# Substitutions in a nanobody against a ubiquitin-like protein

The starting design was a 121-residue nanobody (VHH) modelled against a ubiquitin-like protein from Neoptera, with its CDR2 and CDR3 loops lying across the target surface. The target sequence may represent a single domain, and numbering is sequential along each chain.

Target: MVCRPIPSDKINLRLILVSGKTEEFLFSATESAGEIAQHVFDNWPEDWAEEAVAKAEILRLIYQGRFLHSNVTLGALGLPFGRTTVMHLVPRENLPEPNSQDQRQKSKGGSSSCCSTSCSIL

Starting design: EVQLVESGGGVVQPGGSLRLSCAASGFTSSSYATYWYRQAAGIERELIARIFSRGITHYVDSVKGRFTISRDNSENTMYLQMNSLRAEDTGLYYCAARDSSLSPRYSPIYWGQGTLVTVSS

Predicted starting complex, target first:
């Protein structure tokens, strides 16, 4: 409704759940993906009540198709200040398959994907 | 202005029960999410249970099945029923509330002063 300016020293994240629900949060460049997940857990939006998880450690951030390691800071990603960056926030019940294509194998996935040690996709 | 006052803390034996109350005043609507946090000595305050304004409840694993959060809207009071208490449950228990009609990035949390729970034989 009302457009709120983003402080010039903060990074605005728009987080998207698997359900498609979204919410925006402000962070500094020094905050890590793990700290962000904890903050969102502690400040869980009312509209997300049905998606609440049991603990913050379940939550993972995805940026540009890649899971962020908990120690990665927003500054290390080079995200712009005063602007909105979109990320997905997903629960870690199982490691999801990469969002990008099957490397060579198409959709049936069973032979090449279920036990992959590499879960990150860019 | 929203004010929260906890009560019901005390000393209890392991395996015992306590019921904490959080009396609220200054609410002009029923659009508040309410929480219980606890703080053990030397540890940062941690969320343990919450009830969203629509009545949905949420618990962390360490208390699930033992603690029950509830709310009596007619008396503006929130409760935490604590059963099967353990020594690790010892700490200061805070109730808290937040206006659920605002985005969390702009909605301040109102805090009570805390009530002490000691679980010891």
């Amino acid at each position: 409704m009302v457009c709120r300016p983003i402080p010039s020293d903060k990074i605005n994240l728009r987080l998207i759940l698997v359900s498609g629900k979204t919410e925006e949060f402000l962070f500094s460049a020094t905050e890590s993906a793990g700290e962000i997940a904890q903050h969102v857990f502690d400040n869980w939006p009312e509209d997300w009540a049905e998606e609440a998880v049991a603990k913050a450690e379940i939550l993972r951030l995805i940026y540009q198709g890649r899971f962020l390691h908990s120690n990665v800071t927003l500054g290390a990603l080079g995200l712009p200040f005063g602007r909105t960056t979109v990320m997905h926030l997903v629960p870690r019940e199982n490691l999801p398959e990469p969002n990008s294509q099957d490397q060579r194998q198409k959709s049936k996935g069973g032979s090449s994907s279920c036990c992959s040690t590499s879960c990150s996709i860019l | 202005e929203v004010q929260l006052v906890e009560s019901g803390g005390g000393v209890v034996q392991p395996g015992g029960s306590l019921r904490l109350s959080c009396a609220a005043s200054g609410f002009t609507s029923s659009s508040y999410a309410t929480y219980w946090y606890r703080q053990a000595a030397g540890i940062e305050r941690e969320l343990i249970a919450r009830i969203f304004s629509r009545g949905i409840t949420h618990y962390v694993d360490s208390v699930k099945g033992r603690f029950t959060i509830s709310r009596d809207n007619s008396e503006n009071t929130m409760y935490l029923q604590m059963n099967s208490l353990r020594a690790e449950d010892t700490g200061l228990y805070y109730c808290a509330a937040r206006d659920s009609s605002l985005s969390p990035r702009y909605s301040p949390i109102y805090w009570g002063q805390g009530t002490l729970v000691t679980v010891s034989s």

In CDR2, binder residues R50, F52, S53, R54, I56 and H58 lay along target F41 to V53, the end of a helix and an acidic loop containing E46 and E50. Framework L47 also touched target F41. CDR3 met target N43, P45 and E46, and extended to the target's E23 to L26 strand and R4.

All structures and effects described here were computed, and none was confirmed by experiment. Each candidate was made from and compared with the baseline, the best design up to that point.

## S53F, R54K, Y106K and I109Y

Binder S53 hydrogen-bonded to target E46, R54 formed salt bridges with E46 and E50, Y106 hydrogen-bonded to R4, and I109 grazed N43. With all four replaced, predicted affinity fell, and the baseline was kept. The candidate could not be placed reliably on the target, and no single substitution could be blamed.

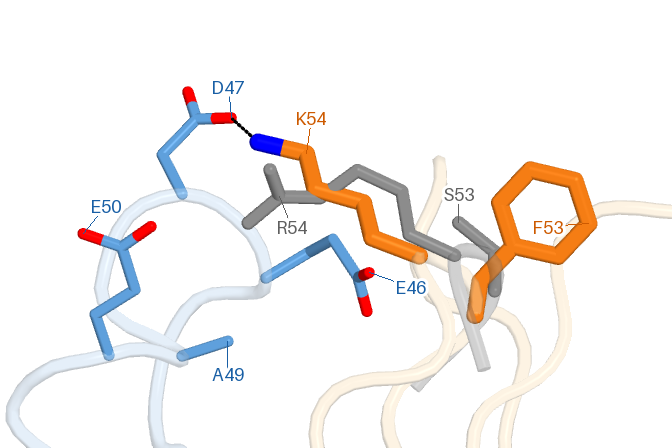
R54K and S53F are shown near target E46, D47, A49 and E50, with old side chains in gray, new ones in orange and target residues in blue. Each close-up shows one of several predicted models, with close polar atoms joined by dashes; only those that persist from model to model count as bonds in the text.

## R54E

Binder R54 paired with target E46 and E50 and also made backbone hydrogen bonds with E46. Glutamate here was predicted to be strongly deleterious and was discarded. No dependable binding orientation emerged, probably because the new negative charge was repelled by the acidic loop.

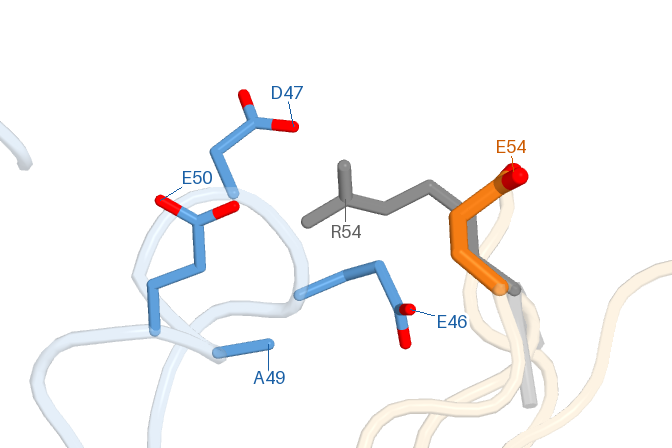
R54E is shown with target E46, D47, A49 and E50.

## R50F

Binder R50 hydrogen-bonded to the backbone of target F41 and rested against W44. Predicted affinity was far lower with phenylalanine, so arginine stayed. The modelled complex was uncertain, but a phenyl ring cannot donate that hydrogen bond and may fit poorly where a flexible chain had been.

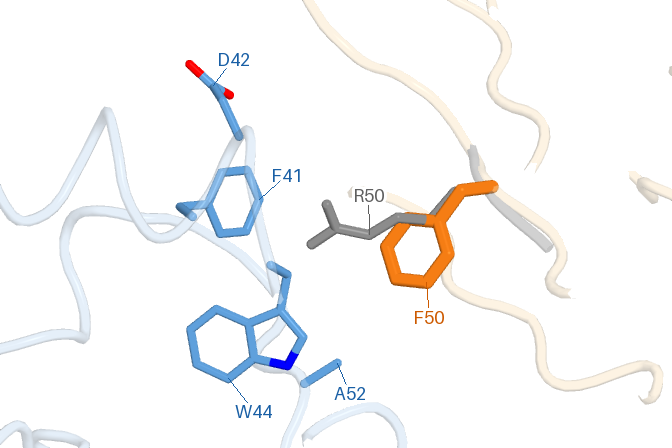
R50F is overlaid on the earlier design's pose, beside target F41, D42, W44 and A52.

## I109K

In CDR3, I109 made only marginal contact with target N43. Predicted affinity rose with lysine, and this candidate became the baseline. K109 hydrogen-bonded to the backbone of target D42, suggesting that a long polar side chain could reach a partner in the helix that isoleucine could not use.

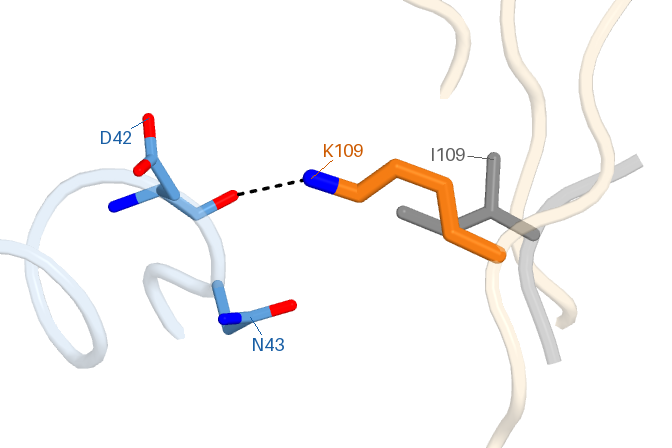
I109K is shown with target D42 and N43.

## F52L

The ring of binder F52 sat against target W44, E46 and A49. Leucine was strongly disfavored by the calculation and was not retained. Its contacts could not be assigned with confidence. Since leucine is also hydrophobic, the size and flat face of phenylalanine probably mattered.

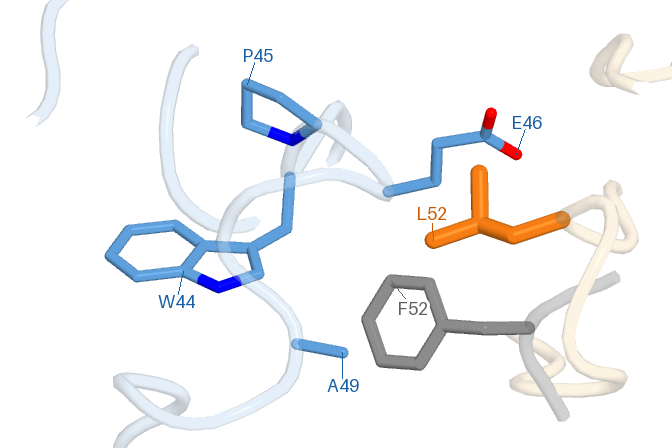
F52L is shown with target W44, P45, E46 and A49.

## R50S, F52I, R105S and Y106D

Binder R50 and F52 both adjoined target W44, while R105 contacted target N12, E24 and L26, and Y106 touched R4. Replacing them together was expected to reduce affinity greatly, and the baseline stood. No reliable arrangement was obtained. The set removed two CDR2 residues already found to be sensitive, so it said little about the CDR3 substitutions.

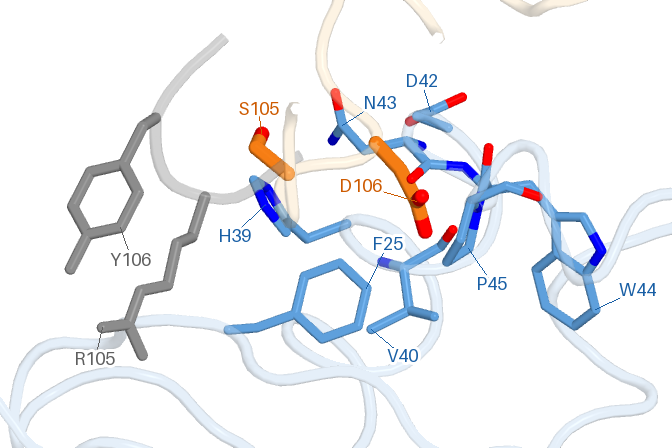
R105S and Y106D are overlaid on the earlier design's pose, near target F25, D42, N43 and W44.

## R54K

Lysine was introduced alone at binder R54, the salt-bridge partner of target E46 and E50. The substitution was predicted to be neutral and was not adopted. K54 kept a hydrogen bond from its backbone to E46 and lay against that residue, but formed neither salt bridge. Taken with R54E, this suggested that a compatible charge mattered more than those particular ion pairs.

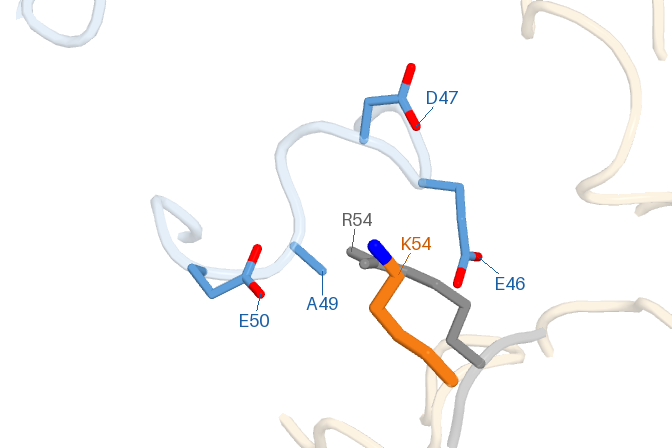
R54K is shown with target E46, D47, A49 and E50.

## S100Y

The small CDR3 residue S100 lay against target E46. Predicted affinity fell sharply with tyrosine, which was rejected. Y100 still touched E46, but binder S103 lost its hydrogen bond to target E23. The bulky ring may have displaced the neighboring part of CDR3.

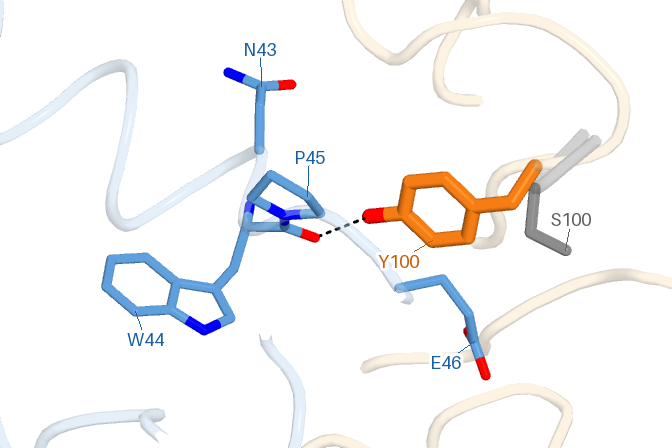
S100Y is shown with target N43, W44, P45 and E46.

## S53R, R98I, P104K and Y106A

Binder S53 and R98 hydrogen-bonded to target E46 and N43, respectively. Binder P104 nestled against E23, F25 and P45, and Y106 touched R4. The combination was predicted to be highly deleterious and was dropped.

R53 stayed on target E46 and K104 formed a salt bridge with E23, but I98 and A106 made no lasting contact. Binder S103 also lost its bond to E23, and R105 its packing against E24. A broad loosening of CDR3 probably outweighed the new ion pair.

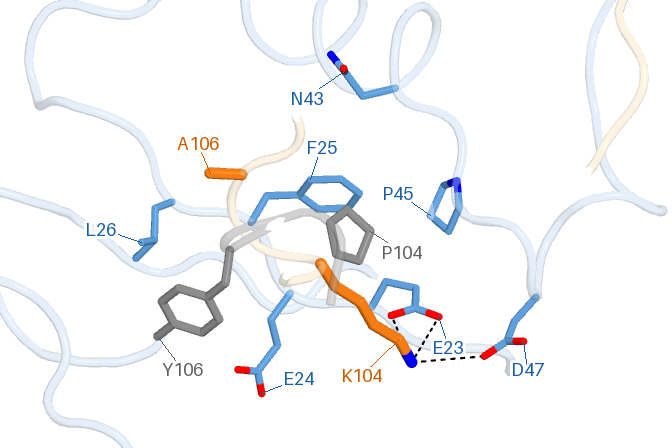
P104K and Y106A are shown with target E23 to L26, N43 and P45.

## H58N

Binder H58 touched target F41, A52 and V53 and hydrogen-bonded to the V53 backbone. Asparagine was favored by the calculation and joined K109 in the baseline. N58 kept the hydrogen bond and the A52 contact, and binder F52 now reached A52 too. The smaller side chain may have let CDR2 settle closer to the target loop.

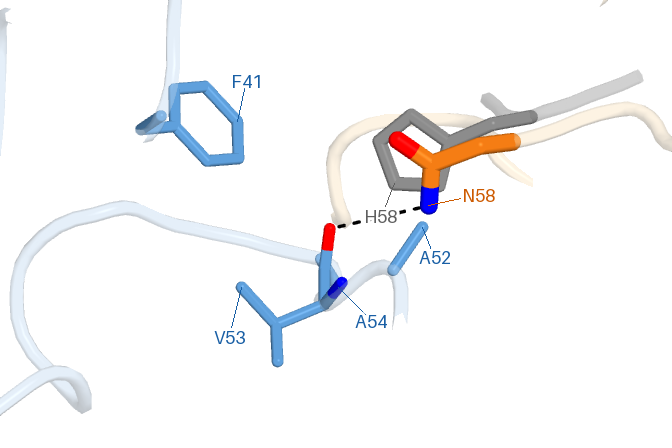
H58N is shown with target F41, A52, V53 and A54.

## S100A

This substitution removed the hydroxyl from binder S100, next to target E46. Predicted affinity was essentially unchanged, and the baseline kept serine. A100 preserved the E46 contact, implying that the hydroxyl was dispensable.

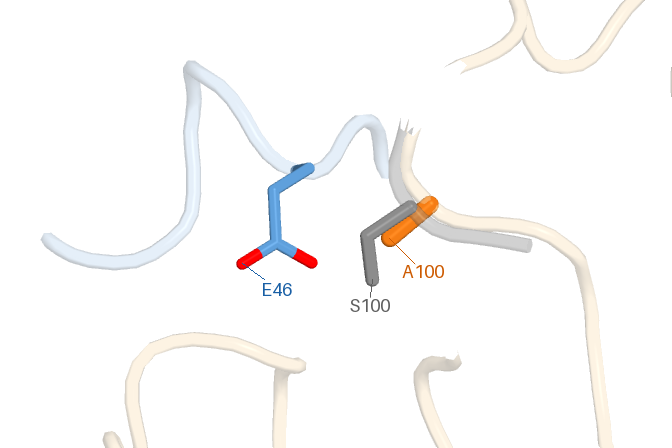
S100A is shown with target E46.

## S100K

Lysine at binder S100 put a positive charge at a position touching target E46. Predicted affinity was much lower, and the candidate was set aside. K100 contacted E46 without a salt bridge, and the bond from binder S103 to target E23 disappeared, as it had with tyrosine. Size therefore appeared to govern this position.

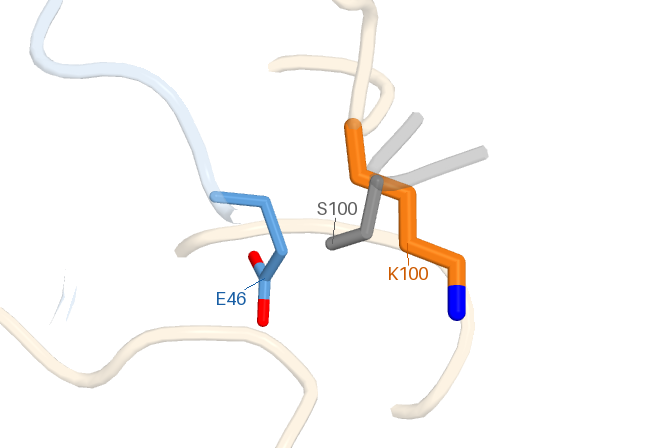
S100K is shown with target E46.

## A33I, R54K, S100A and S107A

In CDR1, A33 only brushed target E46. Binder R54 paired with E46 and E50, S100 adjoined E46, and S107 had no persistent partner. Together the substitutions were predicted to be beneficial, and all four entered the baseline.

I33 and A100 lay against target E46, K54 touched E46 and A49 and formed a salt bridge with E50, and A107 remained unengaged. Binder Y37 gained a hydrogen bond to target D42, and R98 bonded to the backbones of N43 and W44. R54K and S100A had been neutral on earlier baselines, which made better filling by I33 plausible, but its effect was not separated from S107A or from the combination.

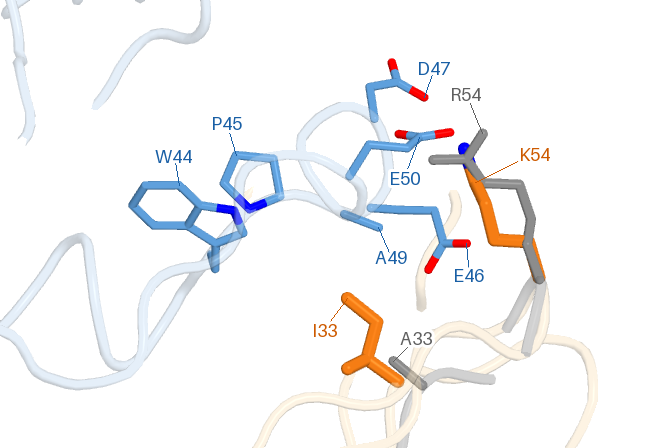
R54K and A33I are shown with target W44, E46, A49 and E50.

## K54H, I56R, N58M and R105Y

Binder K54 and I56 both contacted target A49 and E50, N58 bonded to the V53 backbone, and R105 lay along E24 to L26. This set was heavily disfavored by the calculation and was not kept. H54 and R56 hydrogen-bonded to target E46 and A49, respectively, whereas M58 touched only F41 and Y105 only L26. Losing the V53 bond and the salt bridges to E50 and E24 may have contributed jointly.

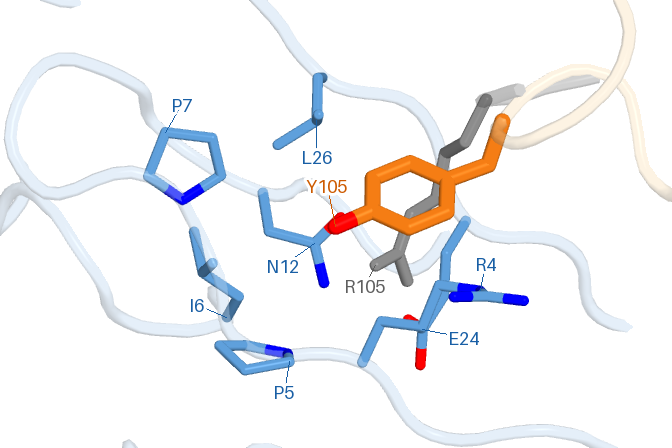
R105Y is shown with target R4, N12, E24 and L26.

## I33Y

Binder I33 rested against target E46. Tyrosine was expected to reduce affinity markedly, so isoleucine remained. Y33 kept the E46 contact and hydrogen-bonded to the backbone of target W44. However, binder K54 lost its packing against E46 and A49, and Y37 its bond to D42. The ring was probably too large to fit without disturbing its neighbors.

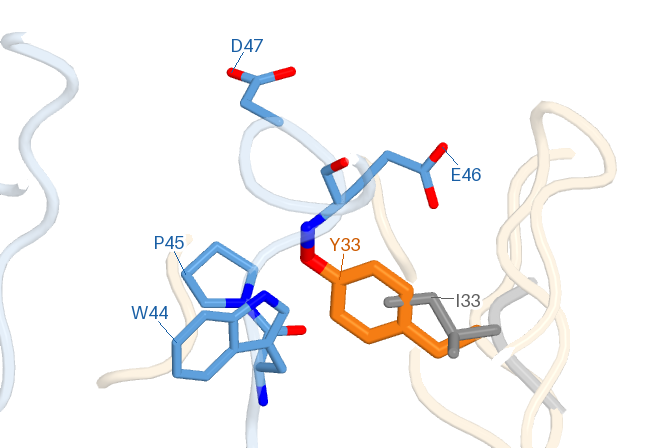
I33Y is shown with target W44, P45, E46 and D47.

## P104R

Binder P104 sat among target E23, F25 and P45. With arginine, predicted affinity fell steeply, and proline was retained. R104 found no stable partner, and binder R98 and Y37 lost contacts with target N43 and D42. New contacts from binder V60, D61 and A107 to target F41, A54 and N43 did not compensate. The nanobody appeared to shift, perhaps because proline both fitted the site and shaped CDR3.

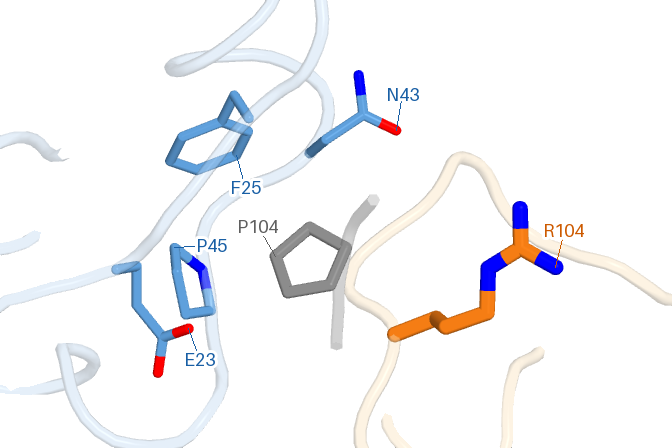
P104R is shown with target E23, F25, N43 and P45.

## R105N

Binder R105 stretched along target E24, F25 and L26 and formed a salt bridge with E24. Asparagine was predicted to be neutral, leaving the baseline in place. N105 touched F25 and L26 and hydrogen-bonded to the backbones of E24 and L26. These bonds may have offset the loss of both the salt bridge and the bond from binder Y37 to target D42.

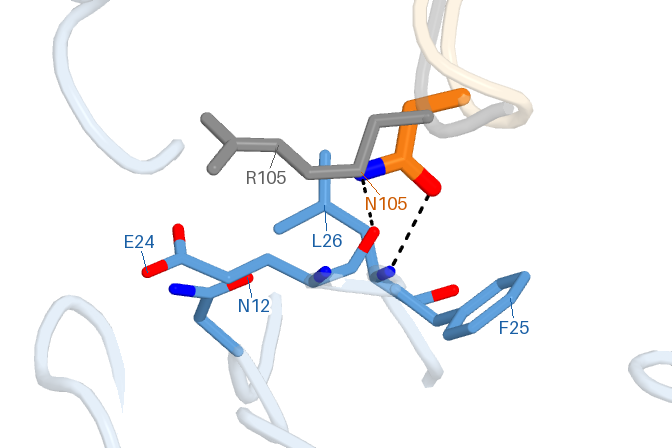
R105N is shown with target N12, E24, F25 and L26.

## K109P

Binder K109 hydrogen-bonded to the backbone of target D42. Predicted affinity was lower with proline, and lysine was kept. P109 did not engage the target consistently, and binder Y37 and R98 lost their bonds to target D42 and to the N43 and W44 backbones, respectively. Besides removing a donor, proline may have distorted the base of CDR3.

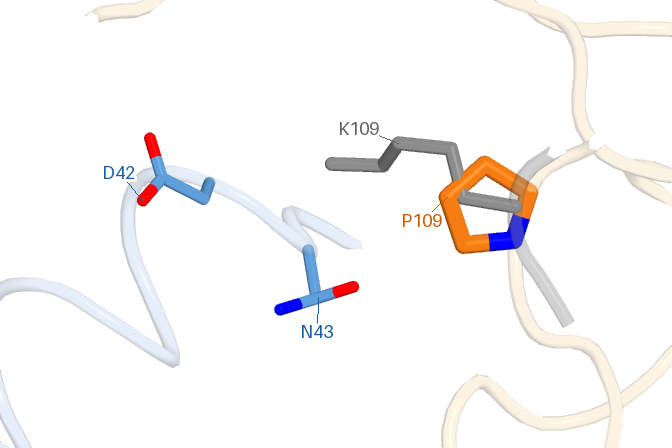
K109P is shown with target D42 and N43.

## The resulting design and the target's preferences

The best design carried A33I, R54K, H58N, S100A, S107A and I109K. Its predicted affinity was far higher than that of the starting design, and its interface was modelled with confidence.

Best design: EVQLVESGGGVVQPGGSLRLSCAASGFTSSSYITYWYRQAAGIERELIARIFSKGITNYVDSVKGRFTISRDNSENTMYLQMNSLRAEDTGLYYCAARDASLSPRYAPKYWGQGTLVTVSS

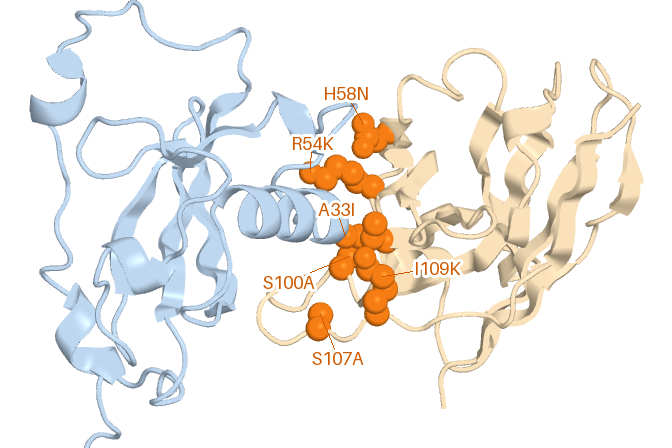
The whole complex is shown with the target in pale blue, the binder in pale orange and the side chains that differ from the start as orange spheres.

The predictions favored a binder that surrounds target E46 and hydrogen-bonds to the nearby backbone. In CDR2, this meant arginine at 50 for target F41 and W44, an aromatic ring at 52, arginine or lysine at 54 facing the acidic loop, and a compact polar residue at 58 for the V53 backbone. Beside E46, binder position 33 accommodated isoleucine, and position 100 suited serine or alanine.

Elsewhere in CDR3, the calculations favored proline at 104 and lysine at 109, which reached the backbone of target D42. Position 105 accepted either arginine or asparagine along the target strand. Binder S53, I56, R98 and Y106 also held contacts, but were never changed alone.

The predictions argued against a negative charge at binder position 54, phenylalanine at 50, leucine at 52, bulky residues at 33 or 100, arginine at 104 and proline at 109. Adding positive charge near the target's acidic residues was not enough, and a new hydrogen bond or salt bridge did not raise predicted affinity when it came at the cost of the surrounding fit.